User: The target is ribonuclease 3 from Chloroflexota, possibly just one domain of it: MMKHSDSQLRRIERALGVDFADIGLLERALVHDSFLAEFPGVFEESNERLEFLGDSVLDLVVAEELTRRYPGRPEGALTQMRASLVDKVALAGVGRRLGLGEWLVMGKGETEIGGAERESNLANAFEALLGALFLDGGYEAAREFSLCVMRDELDVVADMESPPRHPKSLLHEAAMERGFPPPEYEEVERLGSDHAPTFVAQAILNGRPMGRGEGGSKQAAEAEAAREALQALQ
The starting nanobody is: EVKLVESGGGLVQPGGSLRLSCAASGFTFPPNVLGWYRQTPGKQRDLVADISVAGVGKYGDSVKGRFTISRDNTKNTVYLQMNSLKPEDTAVYYCAAELVLEDDETYWGQGTQVTVSS

The predicted pose of the binder on its target:
């Protein structure tokens, strides 16, 4: 609730393990908009502009690190990994672990309704802190801090499932793993009218029919046949 | 209500290793800094290493490169891995927890003896 003294800001700096040339940036990163509403004139602005900047900085830091760690993963997988690392729930967890809620400068109303534990306040404060670090010490300062505090999340994100892949590609891989020739597909029926046919295909794996599918095109029927063959291999 | 419980001290030969642990309990929020200090007879307590809640460690000059500090914030436990121990590392090692509040206090454990001799 109270504005922090310079000595309190230096102790917060020590608790976070960061070094600010301009301690006023750390101070601003901790100012919730509700304080300005109740105590006009004390601060020129809240942490919202720092949060805006920090959101972009964090996205870049995480994207860079994921690209470096996982050179063989497709863009879709990297996008999902980044999304899980920077969603509001995840960032609130980081902010809570850092104890940021204890140091937030908030209005009395926000404090009374549990603002120190509110996920949005914690996530926003963390992003604002990154924005402040970026302005004070540049990209590398923000990067080093981000990777340090998110180490555990970064270490486990590799276990995320890959994005869905096309069934024919998955079946091809499954055949290769088992030492089989590439899958073959054959049309076994054509249903409906000549103007609106339904194609029926089979997926042949190592000489055996392993899946059957229907679709409005040969390709759709083959994809469905591959999907069934994959299930049969489970 | 606040407690700091150290373990892992003992007698070890030069060049050996020890791992100290300190469990901190009774805090509403994770301690902002957890650390280890050591004291030899007739001297003041000296910082060995501390680690912020963010995971940033700092080390005293005489232990840098040999000791590693880490913390588990879910258990509020700090660890000190001490490698390549020397007779000069013989001391009572104290766990410390620091808070950043208007009425800040440093909380201390009772200490654990580390003795390095042949």
């Amino acid at each position: 609730m109270m504005k922090h003294s310079d000595s309190q800001l230096r102790r917060i700096e020590r608790a976070l393990g960061v070094d600010f040339a301009d301690i006023g940036l750390l101070e601003r990163a901790l100012v919730h908009d509700s304080f300005l509403a109740e105590f006009p004139g004390v601060f020129e602005e809240s942490n919202e502009r720092l949060e805006f900047l920090g959101d972009s900085v964090l996205d870049l830091v995480v994207a860079e690190e994921l690209t470096r760690r996982y050179p063989g993963r497709p863009e879709g997988a990297l996008t999902q990994m980044r999304a899980s690392l920077v969603d509001k729930v995840a960032l609130a967890g980081v902010g809570r672990r850092l104890g940021l809620g204890e140091w937030l400068v908030m209005g009395k109303g926000e404090t009374e309704i549990g603002g120190a534990e509110r996920e949005s306040n914690l996530a926003n404060a963390f992003e604002a802190l990154l924005g402040a670090l970026f302005l004070d010490g540049g990209y590398e300062a923000a990067r080093e801090f981000s990777l340090c505090v998110m180490r555990d999340e970064l270490d486990v994100v590799a276990d995320m499932e890959s994005p869905p892949r096309h069934p024919k590609s998955l079946l091809h891989e499954a055949a290769m793993e088992r030492g089989f020739p590439p899958p073959e597909y054959e049309e076994v029926e054509r249903l409906g009218s000549d103007h609106a046919p339904t194609f029926v295909a089979q997926a042949i794996l190592n000489g055996r029919p392993m899946g059957r599918g229907e679709g409005g095109s040969k390709q759709a029927a083959e994809a469905e046949a591959a999907r069934e063959a994959l299930q049969a291999l489970q | 209500e606040v407690k700091l419980v150290e373990s892992g001290g003992g007698l070890v030969q030069p060049g050996g290793s020890l791992r100290l642990s300190c469990a901190a309990s009774g805090f509403t929020f994770p301690p902002n800094v957890l650390g280890w200090y050591r004291q030899t007879p007739g001297k003041q307590r000296d910082l060995v290493a501390d680690i912020s809640v963010a995971g940033v460690g700092k080390y005293g000059d005489s232990v840098k490169g040999r000791f590693t500090i880490s913390r588990d914030n879910t258990k509020n436990t700090v660890y000190l891995q001490m490698n390549s121990l020397k007779p000069e590392d013989t001391a009572v090692y104290y766990c410390a927890a620091e808070l950043v509040l208007e009425d800040d206090e440093t909380y201390w454990g009772q200490g654990t003896q580390v003795t390095v001799s042949s």
How does it sit on the target?

Model: Numbering runs sequentially along each chain, without an antibody scheme. In CDR1, Phe29 rests against target Glu102. In CDR2, Ser52, Val53 and Ala54 meet the target's helical residues Ala15, Leu98 and Leu16. In CDR3, Val100 lies against target Arg11, Ile12 and Trp103. Binder Asp50 and Glu98 form salt bridges with target Arg14. All structures and outcomes here come from computation, not from experiment.

User: What does Asn32Asp + Asp103Glu do?

Model: Predicted binding is stronger, and this variant becomes the working design. In CDR3, Asp103 has no steady contact, whereas the longer glutamate hydrogen-bonds to target Ser7 and lies against Arg11. Binder residue 32 trades target Ala15 for Trp103, with its new negative charge near Glu102, and the binder's Glu98 loses its salt bridge. The glutamate's reach may outweigh those costs, but neither mutation is isolated.

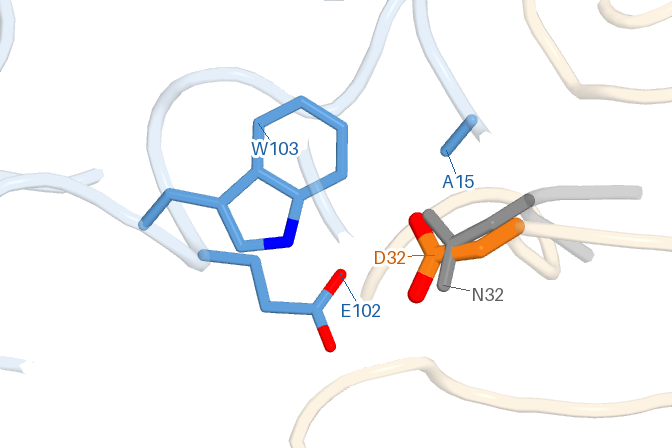
Asn32Asp with target Ala15, Glu102 and Trp103; the old side chain is gray, the new one orange and the target blue. Dashes in these pictures mark polar contacts in a single prediction; the text counts only contacts that most of the models share.

User: And Pro30Gly + Ala54Ile?

Model: Predicted affinity decreases sharply, and the nanobody cannot be placed reliably. In the working design, Pro30 grazes target Arg96, Arg97 and Gly99, while Ala54 sits against target Leu16. Glycine may loosen CDR1, or isoleucine may crowd the helix.

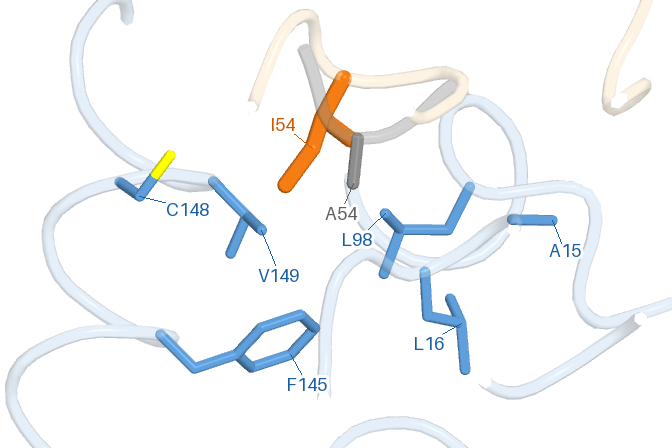
Ala54Ile with target Ala15, Leu16 and Leu98.

User: What about Asp104Asn alone?

Model: Predicted binding is essentially unchanged, so the working design keeps aspartate. Neither side chain holds a steady target contact at this CDR3 position, which suggests its charge matters little here.

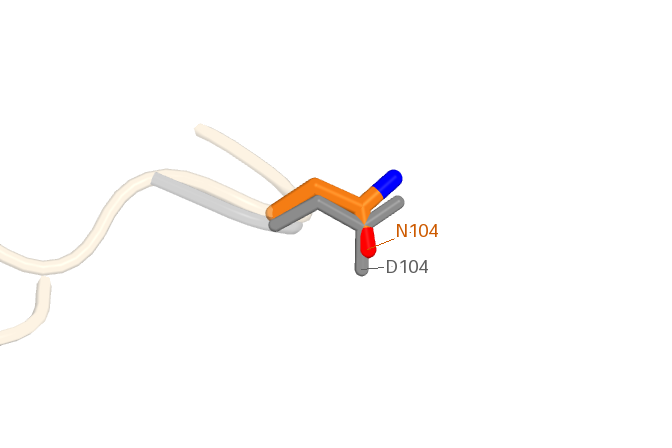
Asp104Asn, with no target residue near enough to draw.

User: How does Leu101His fare?

Model: The modelled interaction gets much weaker. Leucine at this CDR3 position touches target His4, Gln8, Glu102 and Trp103, while the histidine variant has no dependable placement. Its rigid, polar ring may fit this spot poorly.

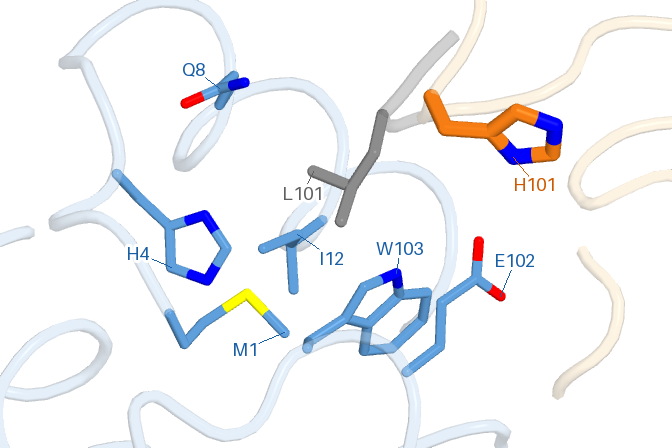
Leu101His with target His4, Gln8, Glu102 and Trp103.

User: And Leu99Arg + Leu101Ser?

Model: Predicted binding is weaker. Serine reduces Leu101's contacts to a glancing touch on target Glu102. Nearby in CDR3, Leu99 skims target Arg11 and Glu102, and arginine finds no steady partner. Lost packing plausibly contributes, even though the salt bridge from binder Glu98 to target Arg14 returns.

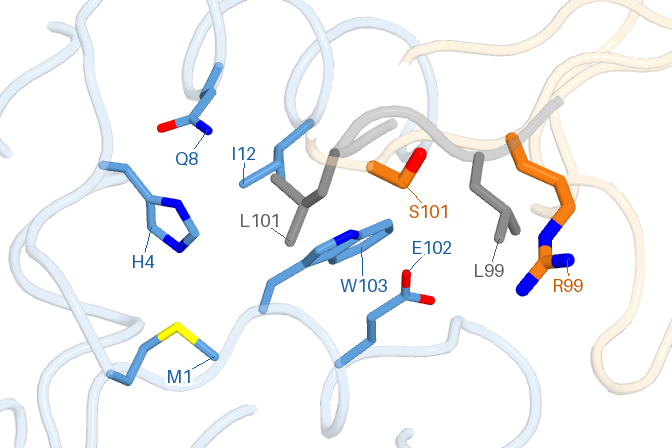
Leu99Arg + Leu101Ser with target His4, Gln8, Glu102 and Trp103.

User: What happens with Asp32Ser?

Model: Predicted affinity increases, and serine joins the working design. Asp32 touches target Trp103 but holds a negative charge near Glu102. The small, neutral serine only brushes those residues and Ala15, so the benefit probably comes from relieving repulsion.

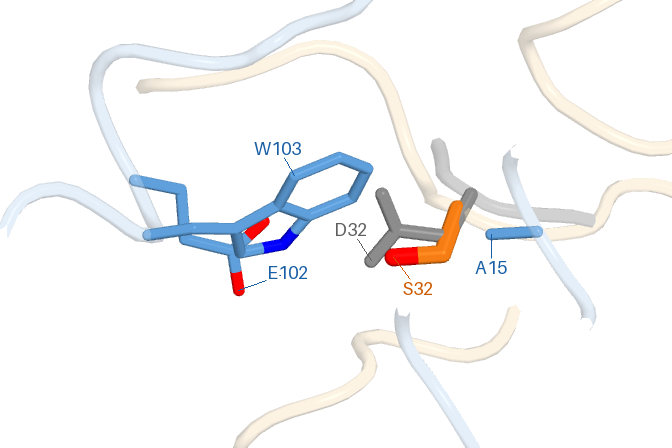
Asp32Ser with target Ala15, Glu102 and Trp103.

User: How about Phe29Tyr + Val100Met?

Model: The modelled interaction gets weaker. Tyrosine keeps Phe29's contacts with target Gly101 and Glu102 but loses Ala116. Methionine retains valine's partners, including the backbone hydrogen bond to target Arg11. The added hydroxyl or methionine's flexibility could be responsible.

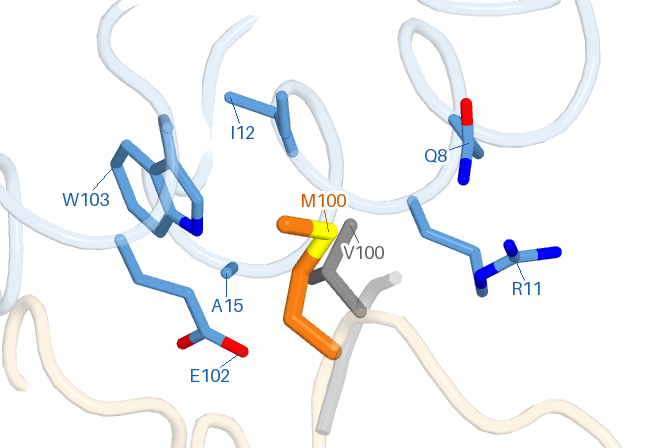
Val100Met with target Arg11, Ile12 and Trp103.

User: And Thr28His + Pro30Leu, in CDR1?

Model: Predicted binding is far weaker. Binder residue 28 skims target Glu117 either way, while residue 30 moves from target Gly99 to Arg97. These modest changes hardly explain the drop, though proline's rigidity may support the loop.

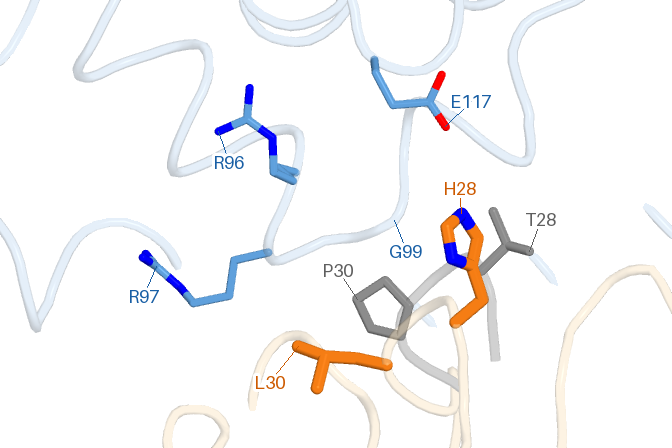
Thr28His + Pro30Leu with target Arg97, Gly99 and Glu117.

User: What does Phe29Leu + Leu101Val do?

Model: Predicted affinity decreases greatly. Phe29 lies across target Gly101, Glu102 and Ala116, and Leu101 meets target His4, Gln8 and Glu102, but neither smaller replacement holds a steady contact. The nanobody shifts, losing contacts with target Arg97, Leu98 and Gly99 and gaining salt bridges to Arg14 and Asp19. Staying hydrophobic is apparently not enough.

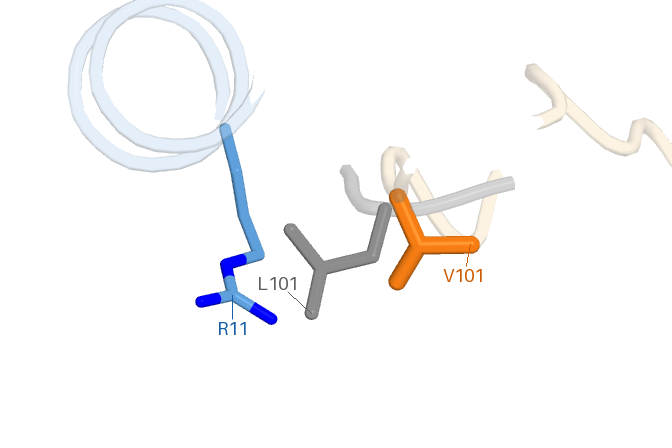
Leu101Val with target Arg11, the old binder overlaid on the new pose.

User: And Thr28Asn + Ala54Leu?

Model: The modelled interaction gets far weaker, leaving no trustworthy arrangement to inspect. Thr28 has only a faint contact with target Glu117, whereas Ala54 rests directly against target Leu16, so crowding by leucine seems the likelier cause.

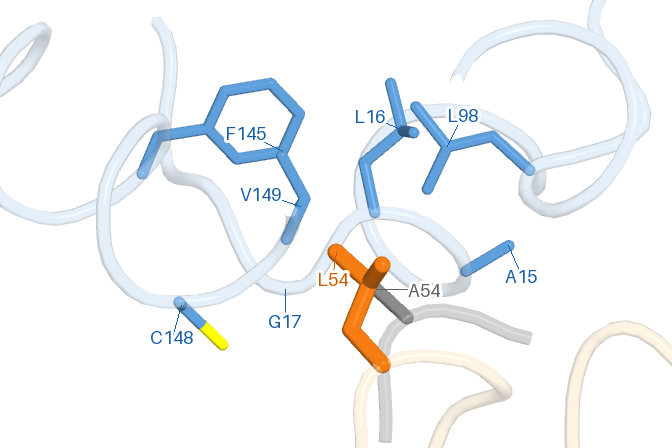
Ala54Leu with target Leu16, Leu98, Cys148 and Val149.

User: What about Gly57Thr + Leu101Arg?

Model: Predicted binding is stronger, and both mutations enter the working design. Arginine gives up leucine's contact with target Gln8 but keeps His4 and Glu102 and reaches Met1. It hydrogen-bonds to target His4 and the backbones of Met2, Glu102 and Leu104, and the backbones of binder residues 100 and 101 also bond to target Glu102. A long side chain tipped with hydrogen-bond donors suits exposed carbonyls, making arginine the likely contributor. Residue 57 in CDR2 has no steady contact before or after, though an indirect effect remains possible.

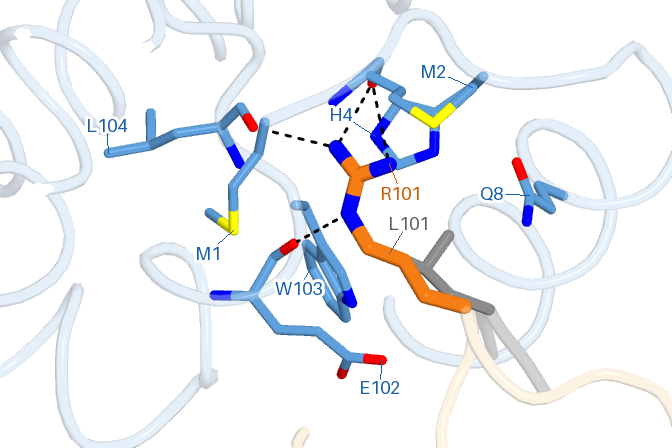
Leu101Arg with target Met1, Met2, His4, Glu102 and Leu104.

User: How does Phe29Tyr + Arg101Ala compare?

Model: Predicted affinity decreases. Tyrosine keeps the same partners as phenylalanine this time. Alanine still touches target Glu102 and bonds through its backbone to Gln8 and Glu102, but loses Met1, Met2, His4 and Leu104, which probably accounts for the decline.

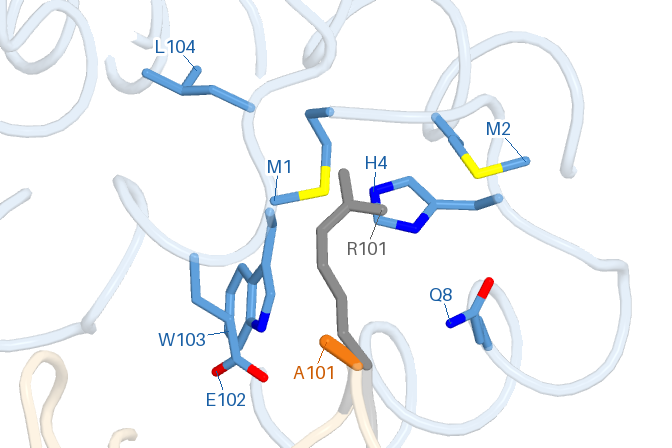
Arg101Ala with target Met2, His4, Gln8 and Glu102.

User: And Arg101Tyr + Glu103Ala?

Model: Predicted binding is weaker. Tyrosine packs broadly and hydrogen-bonds to target His4 and Glu102, but lacks arginine's bonds to Met2 and Leu104. Alanine loses glutamate's bond to target Ser7 and its contact with Gln8, and only grazes Arg11. Either loss could matter.

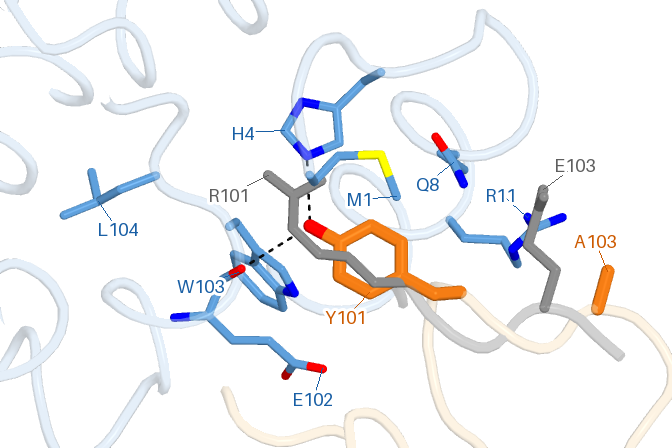
Arg101Tyr + Glu103Ala with target His4, Gln8, Arg11 and Glu102.

User: What about Arg101Gln + Glu103Asn?

Model: The modelled interaction gets weaker. Glutamine replaces arginine's network with just a backbone hydrogen bond to target Arg11, and asparagine holds none of glutamate's contacts. Binder Asp104 gains a salt bridge to target Arg11, apparently too little to offset these shorter, neutral side chains.

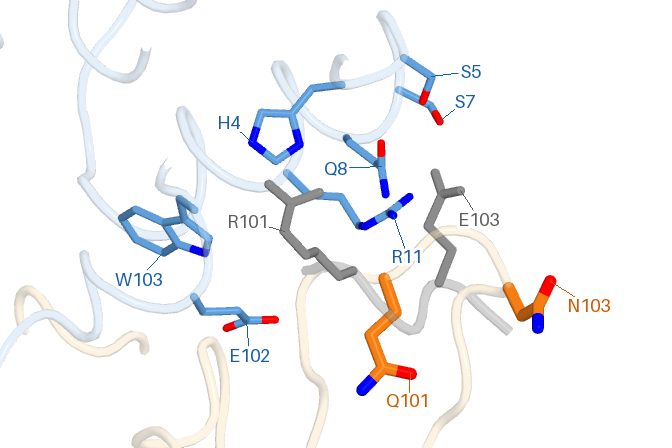
Arg101Gln + Glu103Asn with target His4, Ser7, Arg11 and Glu102.

User: And Ala54Tyr + Val56Leu, in CDR2?

Model: Predicted affinity decreases steeply, and the binding position becomes uncertain. Alanine fits against target Leu16, and valine lightly borders target Arg14 through Gly17. Extra bulk may not fit, consistent with the other variants that enlarge binder residue 54.

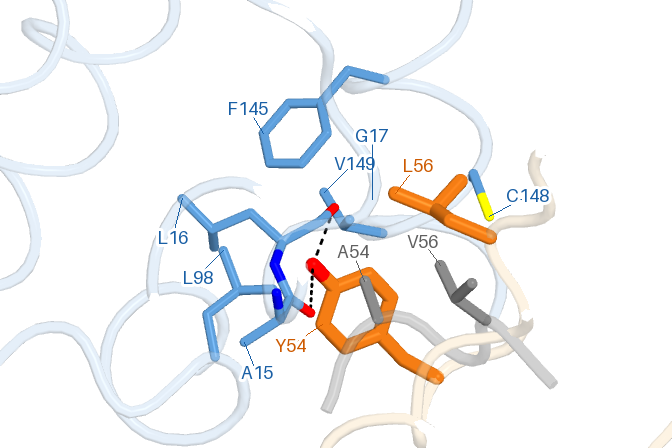
Ala54Tyr + Val56Leu with target Ala15, Leu16, Gly17 and Leu98.

User: What does Leu99Thr + Arg101Gly do?

Model: Predicted binding is weaker. Leu99 touches target Glu102 and bonds through its backbone to Arg11, while threonine merely brushes both. Glycine makes backbone hydrogen bonds to target Gln8 and Arg11 but has no side chain to replace arginine's. Both mutations plausibly loosen CDR3's hold.

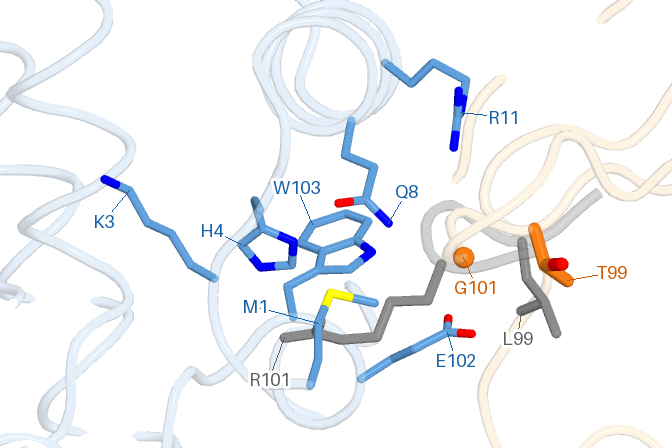
Leu99Thr + Arg101Gly with target Gln8, Arg11 and Glu102.

User: How about Pro30Gln + Ser52Leu?

Model: The modelled interaction gets much weaker. Glutamine loses proline's contact with target Gly99 and only skims Arg97 and Glu102. Leucine still touches target Ala15 but, lacking serine's hydroxyl, loses the hydrogen bond to its backbone. Salt bridges from binder Asp50 and Glu98 to target Arg14 appear, seemingly without compensating.

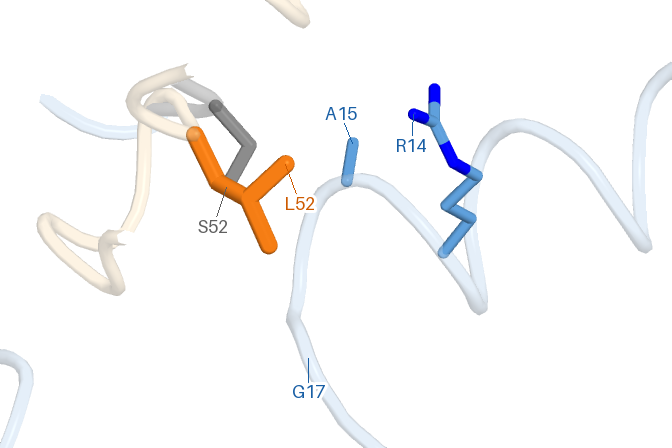
Ser52Leu with target Arg14, Ala15 and Gly17.

User: Which design comes out best, and what does this target want?

Model: The best is the working design carrying Asn32Ser + Gly57Thr + Leu101Arg + Asp103Glu relative to the start, with far stronger predicted binding: EVKLVESGGGLVQPGGSLRLSCAASGFTFPPSVLGWYRQTPGKQRDLVADISVAGVTKYGDSVKGRFTISRDNTKNTVYLQMNSLKPEDTAVYYCAAELVREEDETYWGQGTQVTVSS

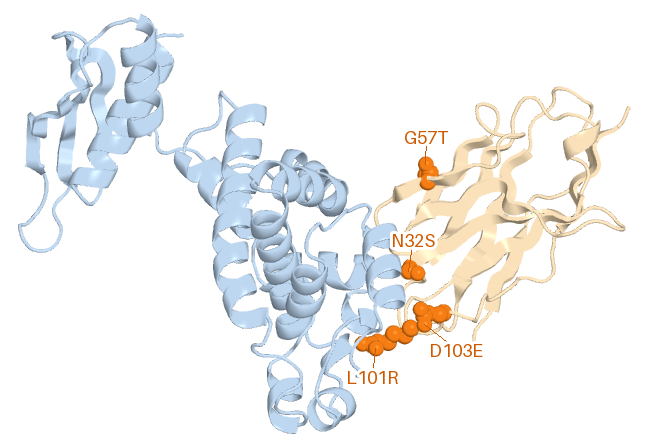
The final complex, with the target pale blue, the binder pale orange and side chains that differ from the start as orange spheres.

In CDR3, the predictions favor long polar side chains beside hydrophobic ones. Arg101 bonds to the target's N-terminal segment and its backbone at Glu102 and Leu104, and Glu103 reaches target Ser7. Leu99 meets target Glu102, while Val100 covers target Ile12 and Trp103.

In CDR1, they favor aromatic Phe29 and rigid Pro30, with a small, neutral residue at 32. In CDR2, they favor Ser52's hydroxyl by target Ala15, hydrophobic Val53 against target Leu98 and compact Ala54 against target Leu16. Framework Asn73 adds a contact with target Arg97.

They disfavor negative charge at binder position 32, bulk at 52 or 54, replacing Pro30, and short side chains or histidine at 101. Extra salt bridges to target Arg14 do not rescue variants that lose other contacts. Most of these preferences rest on paired mutations, so the clearest are serine over aspartate at 32 and the avoidance of histidine at 101.